# Designing a minibinder for a VRR-NUC domain-containing protein

The target is a VRR-NUC domain-containing protein from Hyphomicrobiales.

Target sequence: MKQQKKKQVHHEDIVQGAVINHLRYRRKPGVTFFAVPNGGFRSKHEAAIMKSLGVRAGVPDIILIANGHTYGLELKREKGGRTSDAQDAMMAEITAAGGTCAVAAGVDAAVGQLEAWGLIRPTTNFAKG

Starting binder: GENKEILKEMLRAAKKANGMEEEGSDEFTESEKKLIEQMMKGMEKNPEIAKKMKKLYKENKGKYSPEQLNILFFALYLFLFLNQ

Computed backbone of the complex, before any changes:
């Protein structure tokens, strides 16, 4: 666990890293975001603490908060990615509580969703055609 | 009070863990202040979780990295949001 190196990187981890980079550079002022770790908890003590605070299976990969509104963004690779029953149930709970969730397959879809929600600034390209 | 300061410290750790730090700034944005206030209201409605948060924070402050405090803050936020 402590030595989880690049050899165990999956396509979804790559998507998450790229999306987090977009958030770091492009997030609008006042947007708070949390990237949920994909590797799980590191010890039985840590797992018990997180469980006691309600951390459950299926939490979206990124949680964002802006102007009192909560967003859940679940990331999938562009091909073959599917949500689990636990992920579907958690997104339904967030939605029932007044939040908004989306599933995005790939970096472009995720960035587009963040733009559609108004959470990141559009890029400016001097060579834009 | 004490809960508010704990939440502020945990939010600072979460910001560091997620790369939201701004150099030299300890000030929260108005949106972040609103987030803290929303969490304070949630803890007033949920005194048992407020006790757990304080206990966990005090027991683990010197043991956890910013990433681990990020998880604690996130778990607390999600609980309060889902139980508002």
């Amino acid at each position: 666990m402590k030595q989880q190196k690049k050899k165990q990187v999956h396509h979804e981890d790559i998507v998450q890293g790229a999306v987090i980079n977009h958030l770091r550079y492009r997030r609008k002022p006042g947007v708070t975001f949390f990237a949920v770790p994909n590797g799980g908890f590191r010890s039985k003590h840590e797992a018990a603490i997180m469980k006691s605070l309600g951390v459950r299976a299926g939490v979206p990969d990124i949680i964002l908060i802006a102007n009192g509104h909560t967003y859940g963004l679940e990331l999938k690779r562009e091909k073959g990615g599917r949500t689990s029953d636990a992920q579907d149930a958690m997104m339904a709970e967030i939605t029932a509580a007044g939040g908004t969730c989306a599933v995005a397959a790939g970096v472009d879809a995720a960035v587009g969703q963040l733009e559609a929600w108004g959470l990141i600034r559009p890029t400016t390209n001097f060579a834009k055609g | 009070g004490e809960n508010k300061e704990i939440l502020k410290e945990m939010l600072r750790a979460a910001k560091k863990a997620n790369g939201m730090e701004e150099e030299g700034s300890d000030e929260f944005t108005e949106s972040e202040k609103k987030l803290i206030e929303q969490m304070m209201k949630g803890m007033e409605k949920n005194p048992e979780i407020a006790k757990k948060m304080k206990k966990l924070y005090k027991e683990n402050k010197g043991k956890y990295s910013p990433e681990q405090l990020n998880i604690l803050f996130f778990a607390l936020y999600l609980f309060l949001f889902l139980n508002q």

All structures and binding outcomes here are computer predictions, not measurements.

## 1. Ile49Trp + Leu72Arg

How does the starting binder respond to these mutations in its third and fourth helices?

Prediction: The modelled interaction is essentially unchanged, so the starting design remains the incumbent, the best so far. Trp49 only grazes the target's Leu53, which Ile49 packed against. Arg72 trades the target's Met50 for Ile49 on the same target helix, perhaps because its long stem can still cover a nonpolar surface.

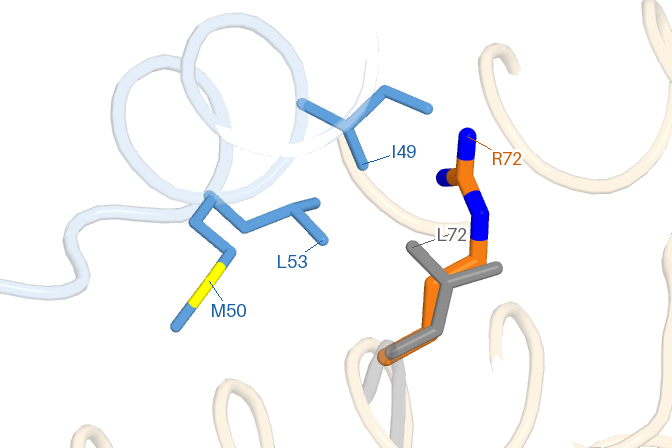
Leu72Arg beside target Ile49, Met50 and Leu53, with the old side chain gray, the new one orange and target residues blue. Throughout, dashed lines are the polar contacts of just the one model drawn; the discussion ignores those that don't recur across predictions.

## 2. Lys52Asn + Phe81Asn

What happens with asparagines in helices 3 and 4?

Prediction: Predicted binding is much weaker, and the variant is dropped. Phe81 lay against the target's Thr70, Ile94 and Ala97, whereas the small, polar Asn81 loses Ile94 and merely brushes the others. Lys52 had little contact to give up, so uncovering this largely hydrophobic patch is the likelier cause.

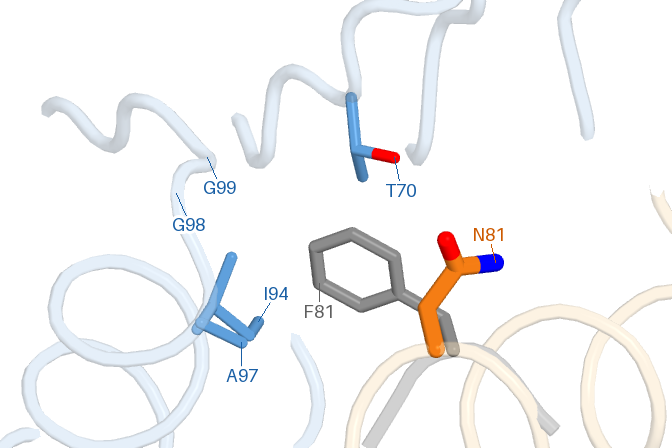
Phe81Asn with target Thr70, Ile94 and Ala97.

## 3. Ala14Gln + Ala17Val + Glu22Ala + Tyr77Arg

How do mutations in helix 1, the following loop and helix 4 combine?

Prediction: They are predicted to weaken binding sharply, and no reliable pose emerges. In the incumbent, Ala14 rests on the target's Phe34, while Tyr77 packs on target Ile65 and hydrogen-bonds to Thr70. A longer or charged side chain may suit neither site, but the four effects cannot be separated.

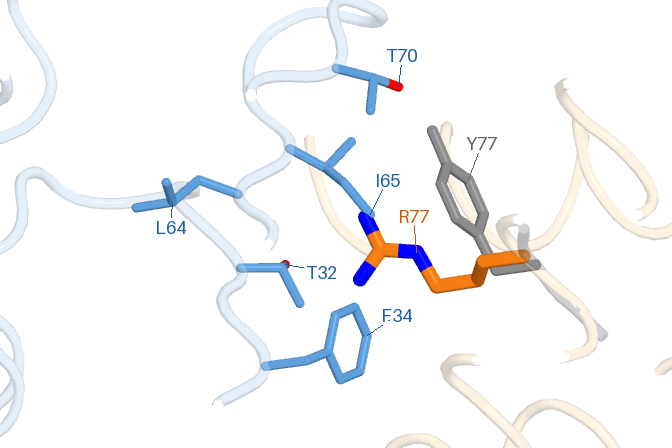
Tyr77Arg, overlaid on the incumbent's pose, near target Phe34, Ile65 and Thr70.

## 4. Phe74Met + Leu82Asp

What follows from replacing two hydrophobic residues of helix 4?

Prediction: The modelled interaction gets much weaker. Met74 keeps the target's Phe34 and Val36 and adds Ala35, but no longer reaches Val59 or Ile63. Leu82 packed on target Glu93 and Ile94, whereas Asp82 barely meets Glu93. Replacing nonpolar packing with a negative charge beside a glutamate is plausibly costly.

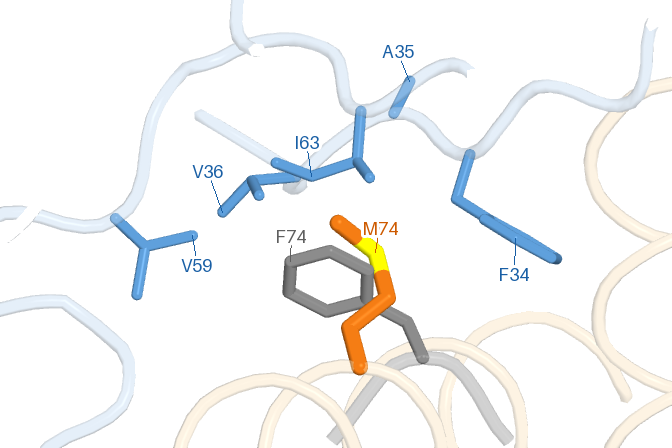
Phe74Met with target Phe34, Val36, Val59 and Ile63.

## 5. Asn18Phe + Ile49Gln

What if helix 1 gains an aromatic residue and helix 3 a polar one?

Prediction: Predicted binding is far weaker, and the binder cannot be placed with confidence. Asn18 packed on the target's Phe33 and Phe34 and hydrogen-bonded to the backbone of Ala35, a bond that a phenylalanine side chain cannot make. Ile49's nonpolar contact with target Leu53 is also at stake, so the cause is uncertain.

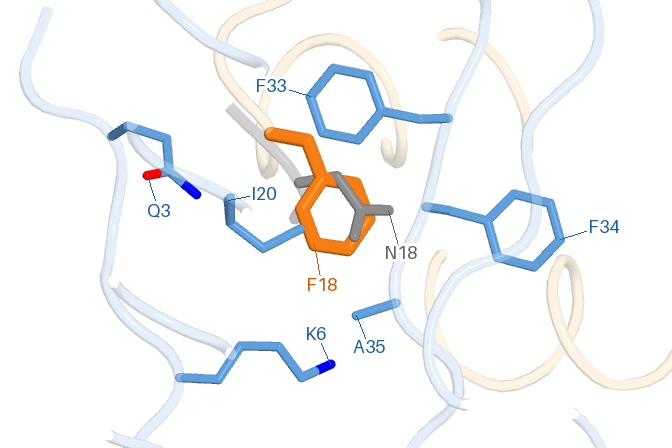
Asn18Phe near target Ile20, Phe33, Phe34 and Ala35.

## 6. Ser31Asn + Leu56Ala + Phe74Tyr + Leu78His

How does the binder fare with these mutations across helices 2 to 4?

Prediction: The set is predicted to weaken binding greatly, leaving no dependable pose. Phe74 and Leu78 both packed on the target's Val59 and nonpolar residues around it, where a hydroxyl or imidazole might lack a hydrogen-bond partner. Ala56 also shortens a side chain that covered target Ile49 and Leu53, and Asn31 replaces a serine bonded to target Gly30.

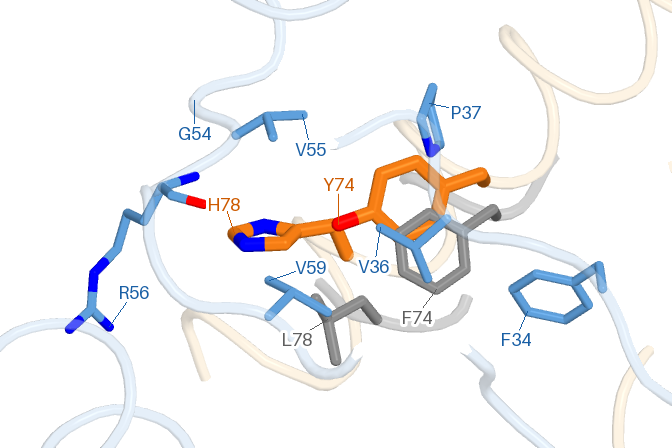
Phe74Tyr and Leu78His near target Phe34, Val36, Val55 and Val59.

## 7. Asn18Gln + Phe81Tyr

What do two conservative mutations, in helices 1 and 4, do?

Prediction: The modelled interaction gets weaker, and the starting design stays. Tyr81 retains the ring's packing and adds hydrogen bonds to the backbone of target Ala97 and Gly99. Gln18, one carbon longer than asparagine, loses the target's Phe34 and the bond to Ala35. This suggests that side-chain length matters at binder position 18.

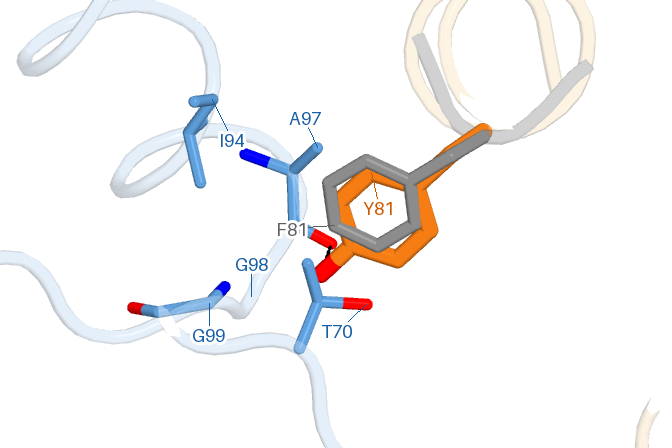
Phe81Tyr with target Thr70, Ile94, Ala97 and Gly99.

## 8. Glu21Arg + Ser31Asn + Gln68Glu + Ile71Thr

What comes of changing the first loop, helix 2 and helix 4 together?

Prediction: Predicted binding is stronger, and this variant becomes the incumbent with all four mutations. Glu21 had no steady partner, but Arg21 packs on the target's Tyr25 and bonds through its backbone to Arg27. Asn31 moves its hydrogen bond from target Gly30 to Asn67.

In helix 4, Glu68 bonds to the target's His45, where Gln68 bonded to Glu46. Thr71 takes up Glu46 while keeping isoleucine's contacts with target Pro37 and Met50. Its hydroxyl and methyl may suit this part-polar surface, though no single mutation can be credited.

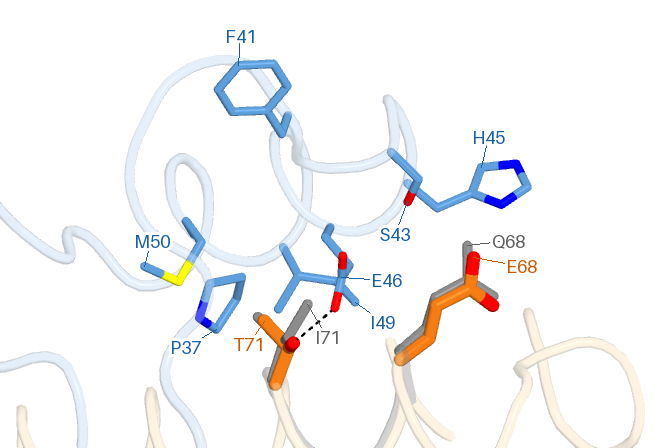
Ile71Thr and Gln68Glu with target Pro37, His45, Glu46 and Met50.

## 9. Asn18Arg + Asn31Leu

What happens when the incumbent's asparagines in helices 1 and 2 are replaced?

Prediction: The modelled interaction gets much weaker. Arg18 stays against the target's Phe33 and Phe34 but lacks the Ala35 bond, and Leu31 exchanges the bond to target Asn67 for packing on Val31. The binder's Ala14 and Met20 also shed contacts, suggesting that the long arginine unsettles its neighbours.

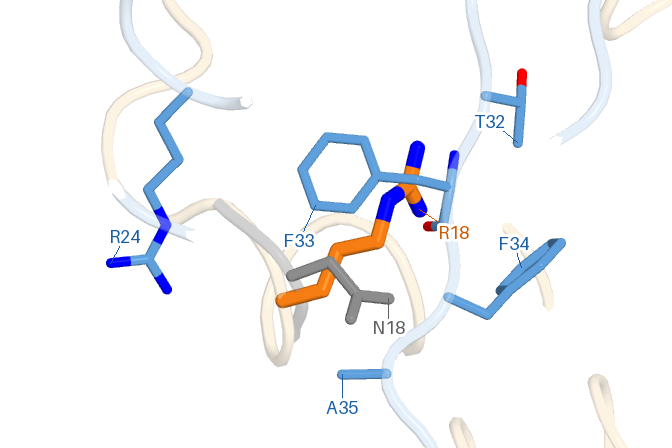
Asn18Arg with target Arg24, Phe33, Phe34 and Ala35.

## 10. Leu11Gln + Glu32Asn

How do amide side chains at these positions in helices 1 and 2 affect binding?

Prediction: They are predicted to weaken binding severely, and the pose becomes uncertain. Both original residues only skim the target's Thr32, so contacts do not explain the result. Leu11 may help hold the binder's own helices together.

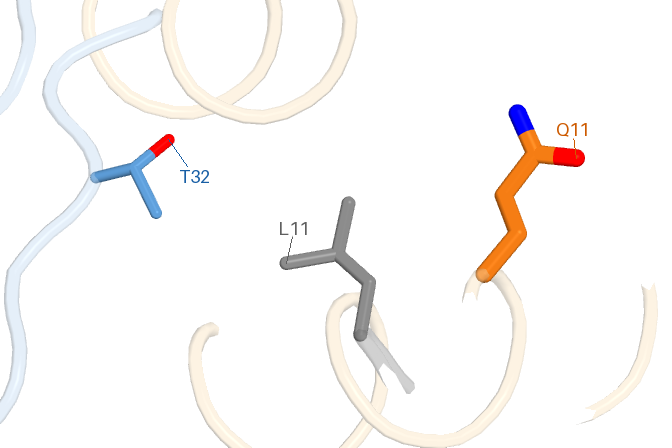
Leu11Gln, overlaid on the incumbent's pose, beside target Thr32.

## 11. Leu35His + Leu78Val + Phe79Val + Leu82Tyr

What results from one mutation in helix 2 and three in helix 4?

Prediction: Predicted binding is far weaker. His35 still meets the target's Ile65, though with a more polar side chain, and Val79 gains packing on target Leu53 and Val55. Both Val78 and Tyr82 lose target Ile94, which the leucines covered. Tyr82's new hydrogen bond to target Arg56 apparently cannot make up for the losses.

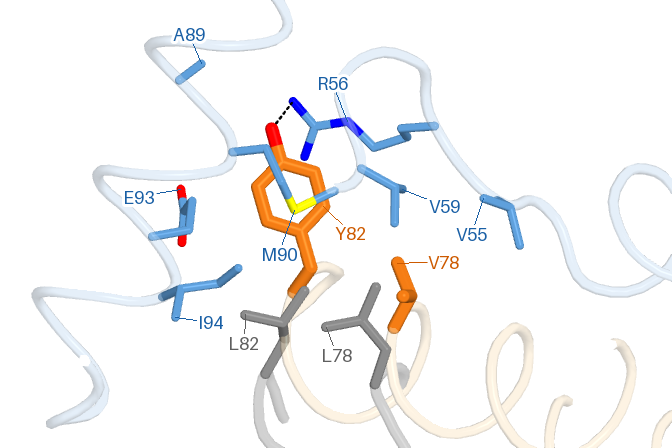
Leu82Tyr and Leu78Val with target Arg56, Val59, Met90 and Ile94.

## 12. Ala14Leu + Glu67Val

What is the effect of more hydrophobic side chains in helices 1 and 4?

Prediction: The modelled interaction gets weaker. Leu14 packs on the target's Phe34 as alanine did, and Val67 stays at the fringe of target Glu46. However, the binder's Asn18 loses Phe34 and its bond to Ala35. The bulkier leucine, one helical turn away, may push it out of place.

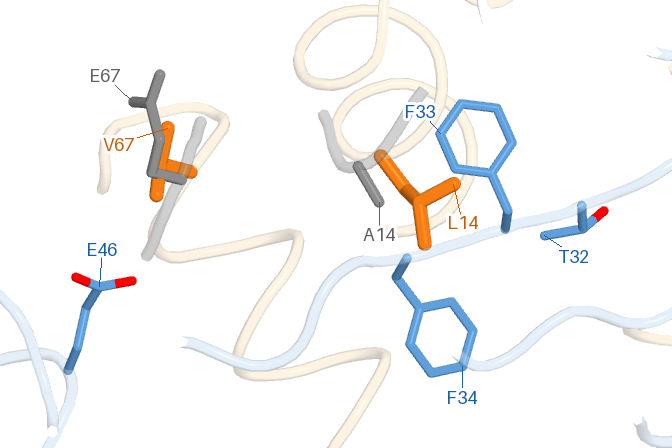
Ala14Leu and Glu67Val with target Phe33, Phe34 and Glu46.

## 13. Ile49Lys + Phe74Val

How does a lysine in helix 3 combine with a valine in helix 4?

Prediction: The pair is predicted to strengthen binding, and both mutations join the incumbent. Lys49 keeps isoleucine's packing on the target's Leu53 and adds a hydrogen bond to its backbone, as a long stem with a polar tip can. Val74 retains target Phe34 and Met50 but gives up Val36 and Pro37. The smaller residue may let helix 4 settle differently, since the binder's Leu72 now reaches Leu53, but neither mutation is tested alone.

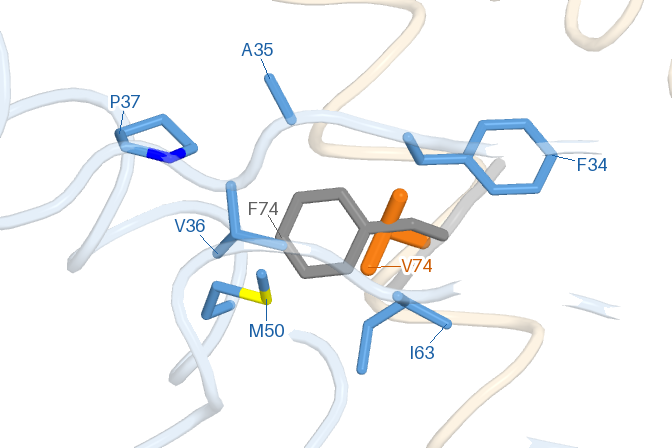
Phe74Val with target Phe34, Val36, Pro37 and Met50.

## 14. Leu56Met + Phe81Leu

What do two swaps between hydrophobic residues, in helices 3 and 4, do?

Prediction: Predicted binding is about the same, so neither is kept. Met56 adds the target's Ser52 to its contact with Leu53. Leu81 loses target Ile94 but still covers Thr70 and Ala97. Set beside the asparagine in variant 2, this suggests that nonpolar bulk matters more here than an aromatic ring.

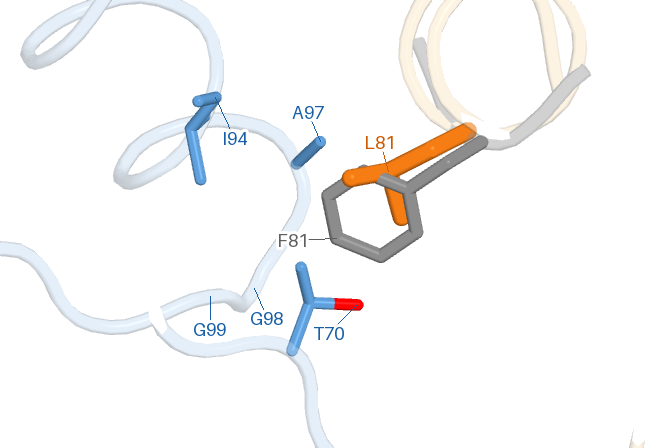
Phe81Leu with target Thr70, Ile94 and Ala97.

## 15. Gly19Lys + Asn70Leu

What follows from mutating a glycine in the first loop and an asparagine in helix 4?

Prediction: The modelled interaction gets far weaker, with no trustworthy pose. The binder's Asn70 hydrogen-bonded to the backbone of target Ala35, which leucine's side chain cannot do. Gly19 hardly touched the target, but may allow a turn that lysine resists. Either could be responsible.

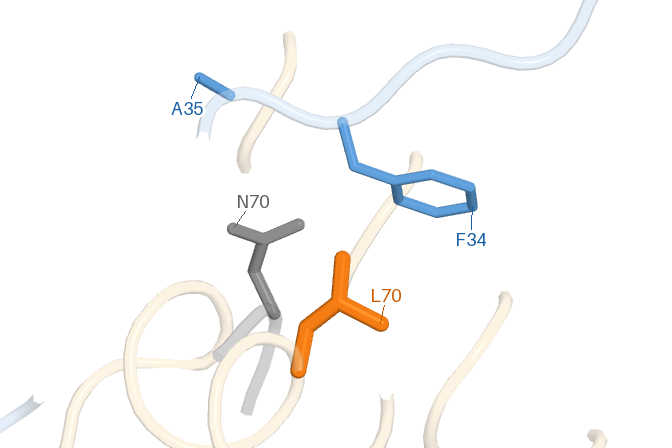
Asn70Leu, overlaid on the incumbent's pose, near target Phe34 and Ala35.

## 16. Glu68Ala + Val74Ile

What if helix 4 has one side chain shortened and another lengthened?

Prediction: Predicted binding holds roughly level, and the incumbent stays. Ala68 gives up the bond to the target's His45 but also removes a negative charge close to target Glu46, effects that may cancel. Ile74 keeps target Phe34 and trades Met50 for Val36.

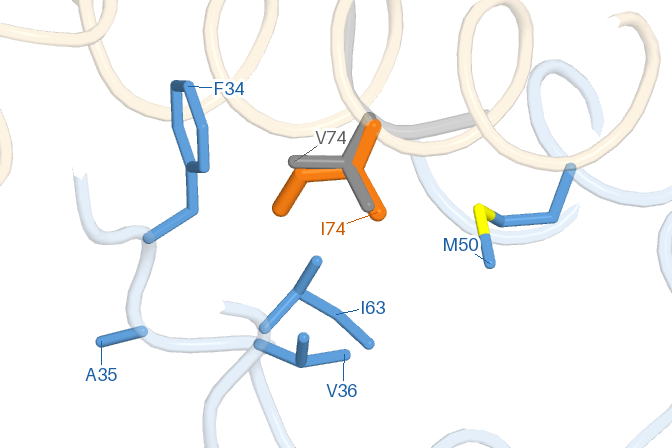
Val74Ile with target Phe34, Val36 and Met50.

## 17. Asn18Phe + Gly19Trp + Tyr77Trp + Phe79Leu

How does the binder respond to mutations around the end of helix 1 and in helix 4?

Prediction: They are predicted to weaken binding greatly. The pose shifts, with Trp19 taking over the target's Phe33 and Phe34 while Phe18 loses asparagine's hydrogen bonds. The binder's Met20 and Arg21 let go of target Arg27. Trp77 packs more widely but no longer bonds to target Thr70, and Leu79 settles on target Leu53 and Val55. The added bulk seems to displace the loop's anchors.

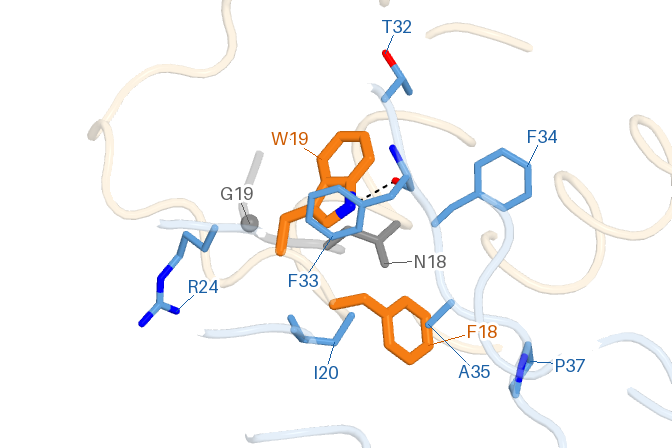
Asn18Phe and Gly19Trp with target Arg24, Thr32, Phe33, Phe34 and Ala35.

## 18. Arg21Glu + Asn31Ser + Thr71Ile + Val74Phe

What happens when four positions return to their starting residues?

Prediction: Predicted binding is weaker, so the incumbent stands. Ser31, Ile71 and Phe74 all touch more of the target, with Phe74 reaching Val36, Val59 and Ile63. But Glu21 loses the bond to target Arg27, and the binder's Glu22 replaces Glu23 as that arginine's salt-bridge partner. Glu23 also loses target Pro29 and Gly30, so the rearranged loop may outweigh the extra packing.

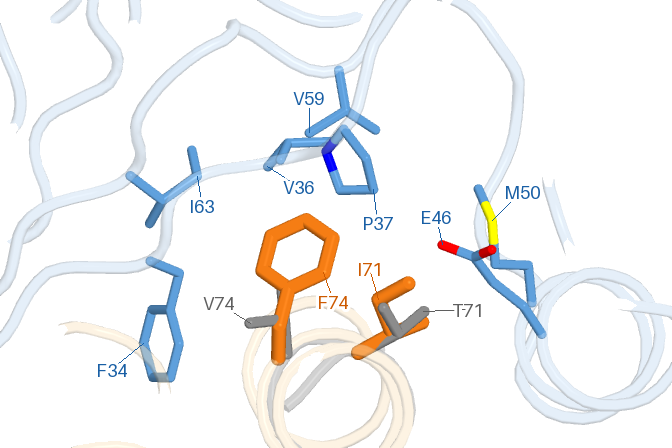
Thr71Ile and Val74Phe with target Phe34, Pro37, Met50, Val59 and Ile63.

## 19. Asn31Asp + Tyr64Trp

What do an acid in helix 2 and a larger ring in the loop before helix 4 do?

Prediction: The modelled interaction barely changes, and neither mutation is adopted. Asp31 touches the target's Gly30 without asparagine's hydrogen bond, and Trp64 only grazes target Ile49, where tyrosine packed. The binder's Arg21 and Glu23 also lose their bonds to target Arg27, which cautions against treating those bonds as essential.

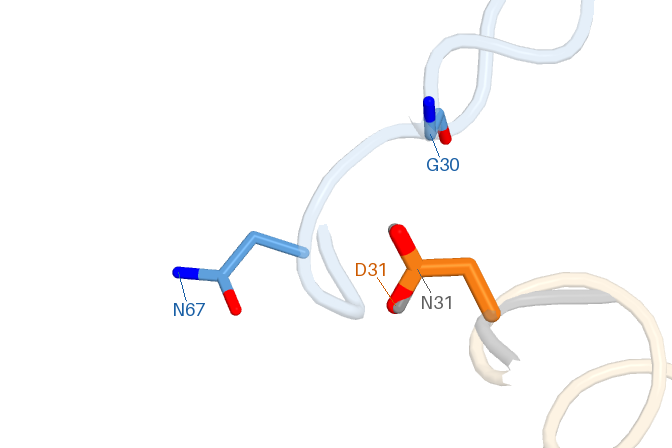
Asn31Asp with target Gly30 and Asn67.

## What this target wants from a binder

The best design is variant 13, carrying Glu21Arg + Ser31Asn + Ile49Lys + Gln68Glu + Ile71Thr + Phe74Val. Its predicted binding is much stronger than the starting design's, and its interface is modelled with confidence.

Final binder: GENKEILKEMLRAAKKANGMREEGSDEFTENEKKLIEQMMKGMEKNPEKAKKMKKLYKENKGKYSPEELNTLFVALYLFLFLNQ

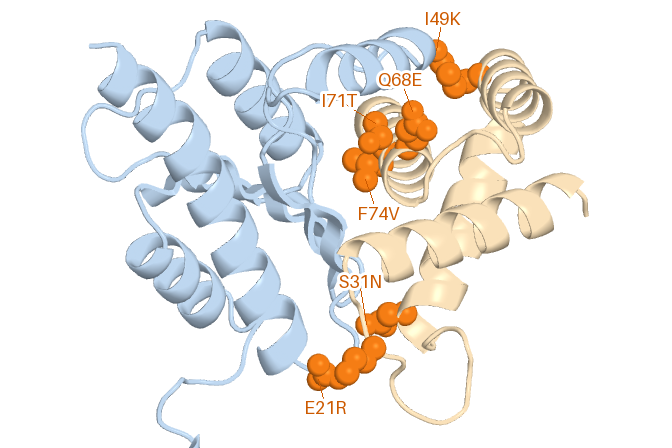
The final complex, with the target pale blue, the binder pale orange and side chains that differ from the start as orange spheres.

The predictions favor a largely hydrophobic face on helix 4. A nonpolar residue at binder position 74, valine or isoleucine, meets the target's Phe34, and Tyr77 pairs with target Ile65 and Thr70. Leu78, Leu82 and phenylalanine or leucine at 81 cover the patch spanning target Val59, Met90, Ile94 and Ala97.

They also favor precise polar anchors. The binder's Asn18 and Asn70 both bond to the backbone of target Ala35, with a small Ala14 and Gly19 nearby. Along the target helix from His45 to Leu53, the binder's Lys49 and Thr71 offer mixed polar and nonpolar character, while binder positions 56, 68 and 72 appear more tolerant.

Because mutations come in groups, each preference is an inference. The predictions argue against replacing the binder's Asn18, crowding its neighbours, making Leu11 polar, or putting polar or charged residues at 78, 81 and 82. Extra contacts alone do not ensure stronger predicted binding.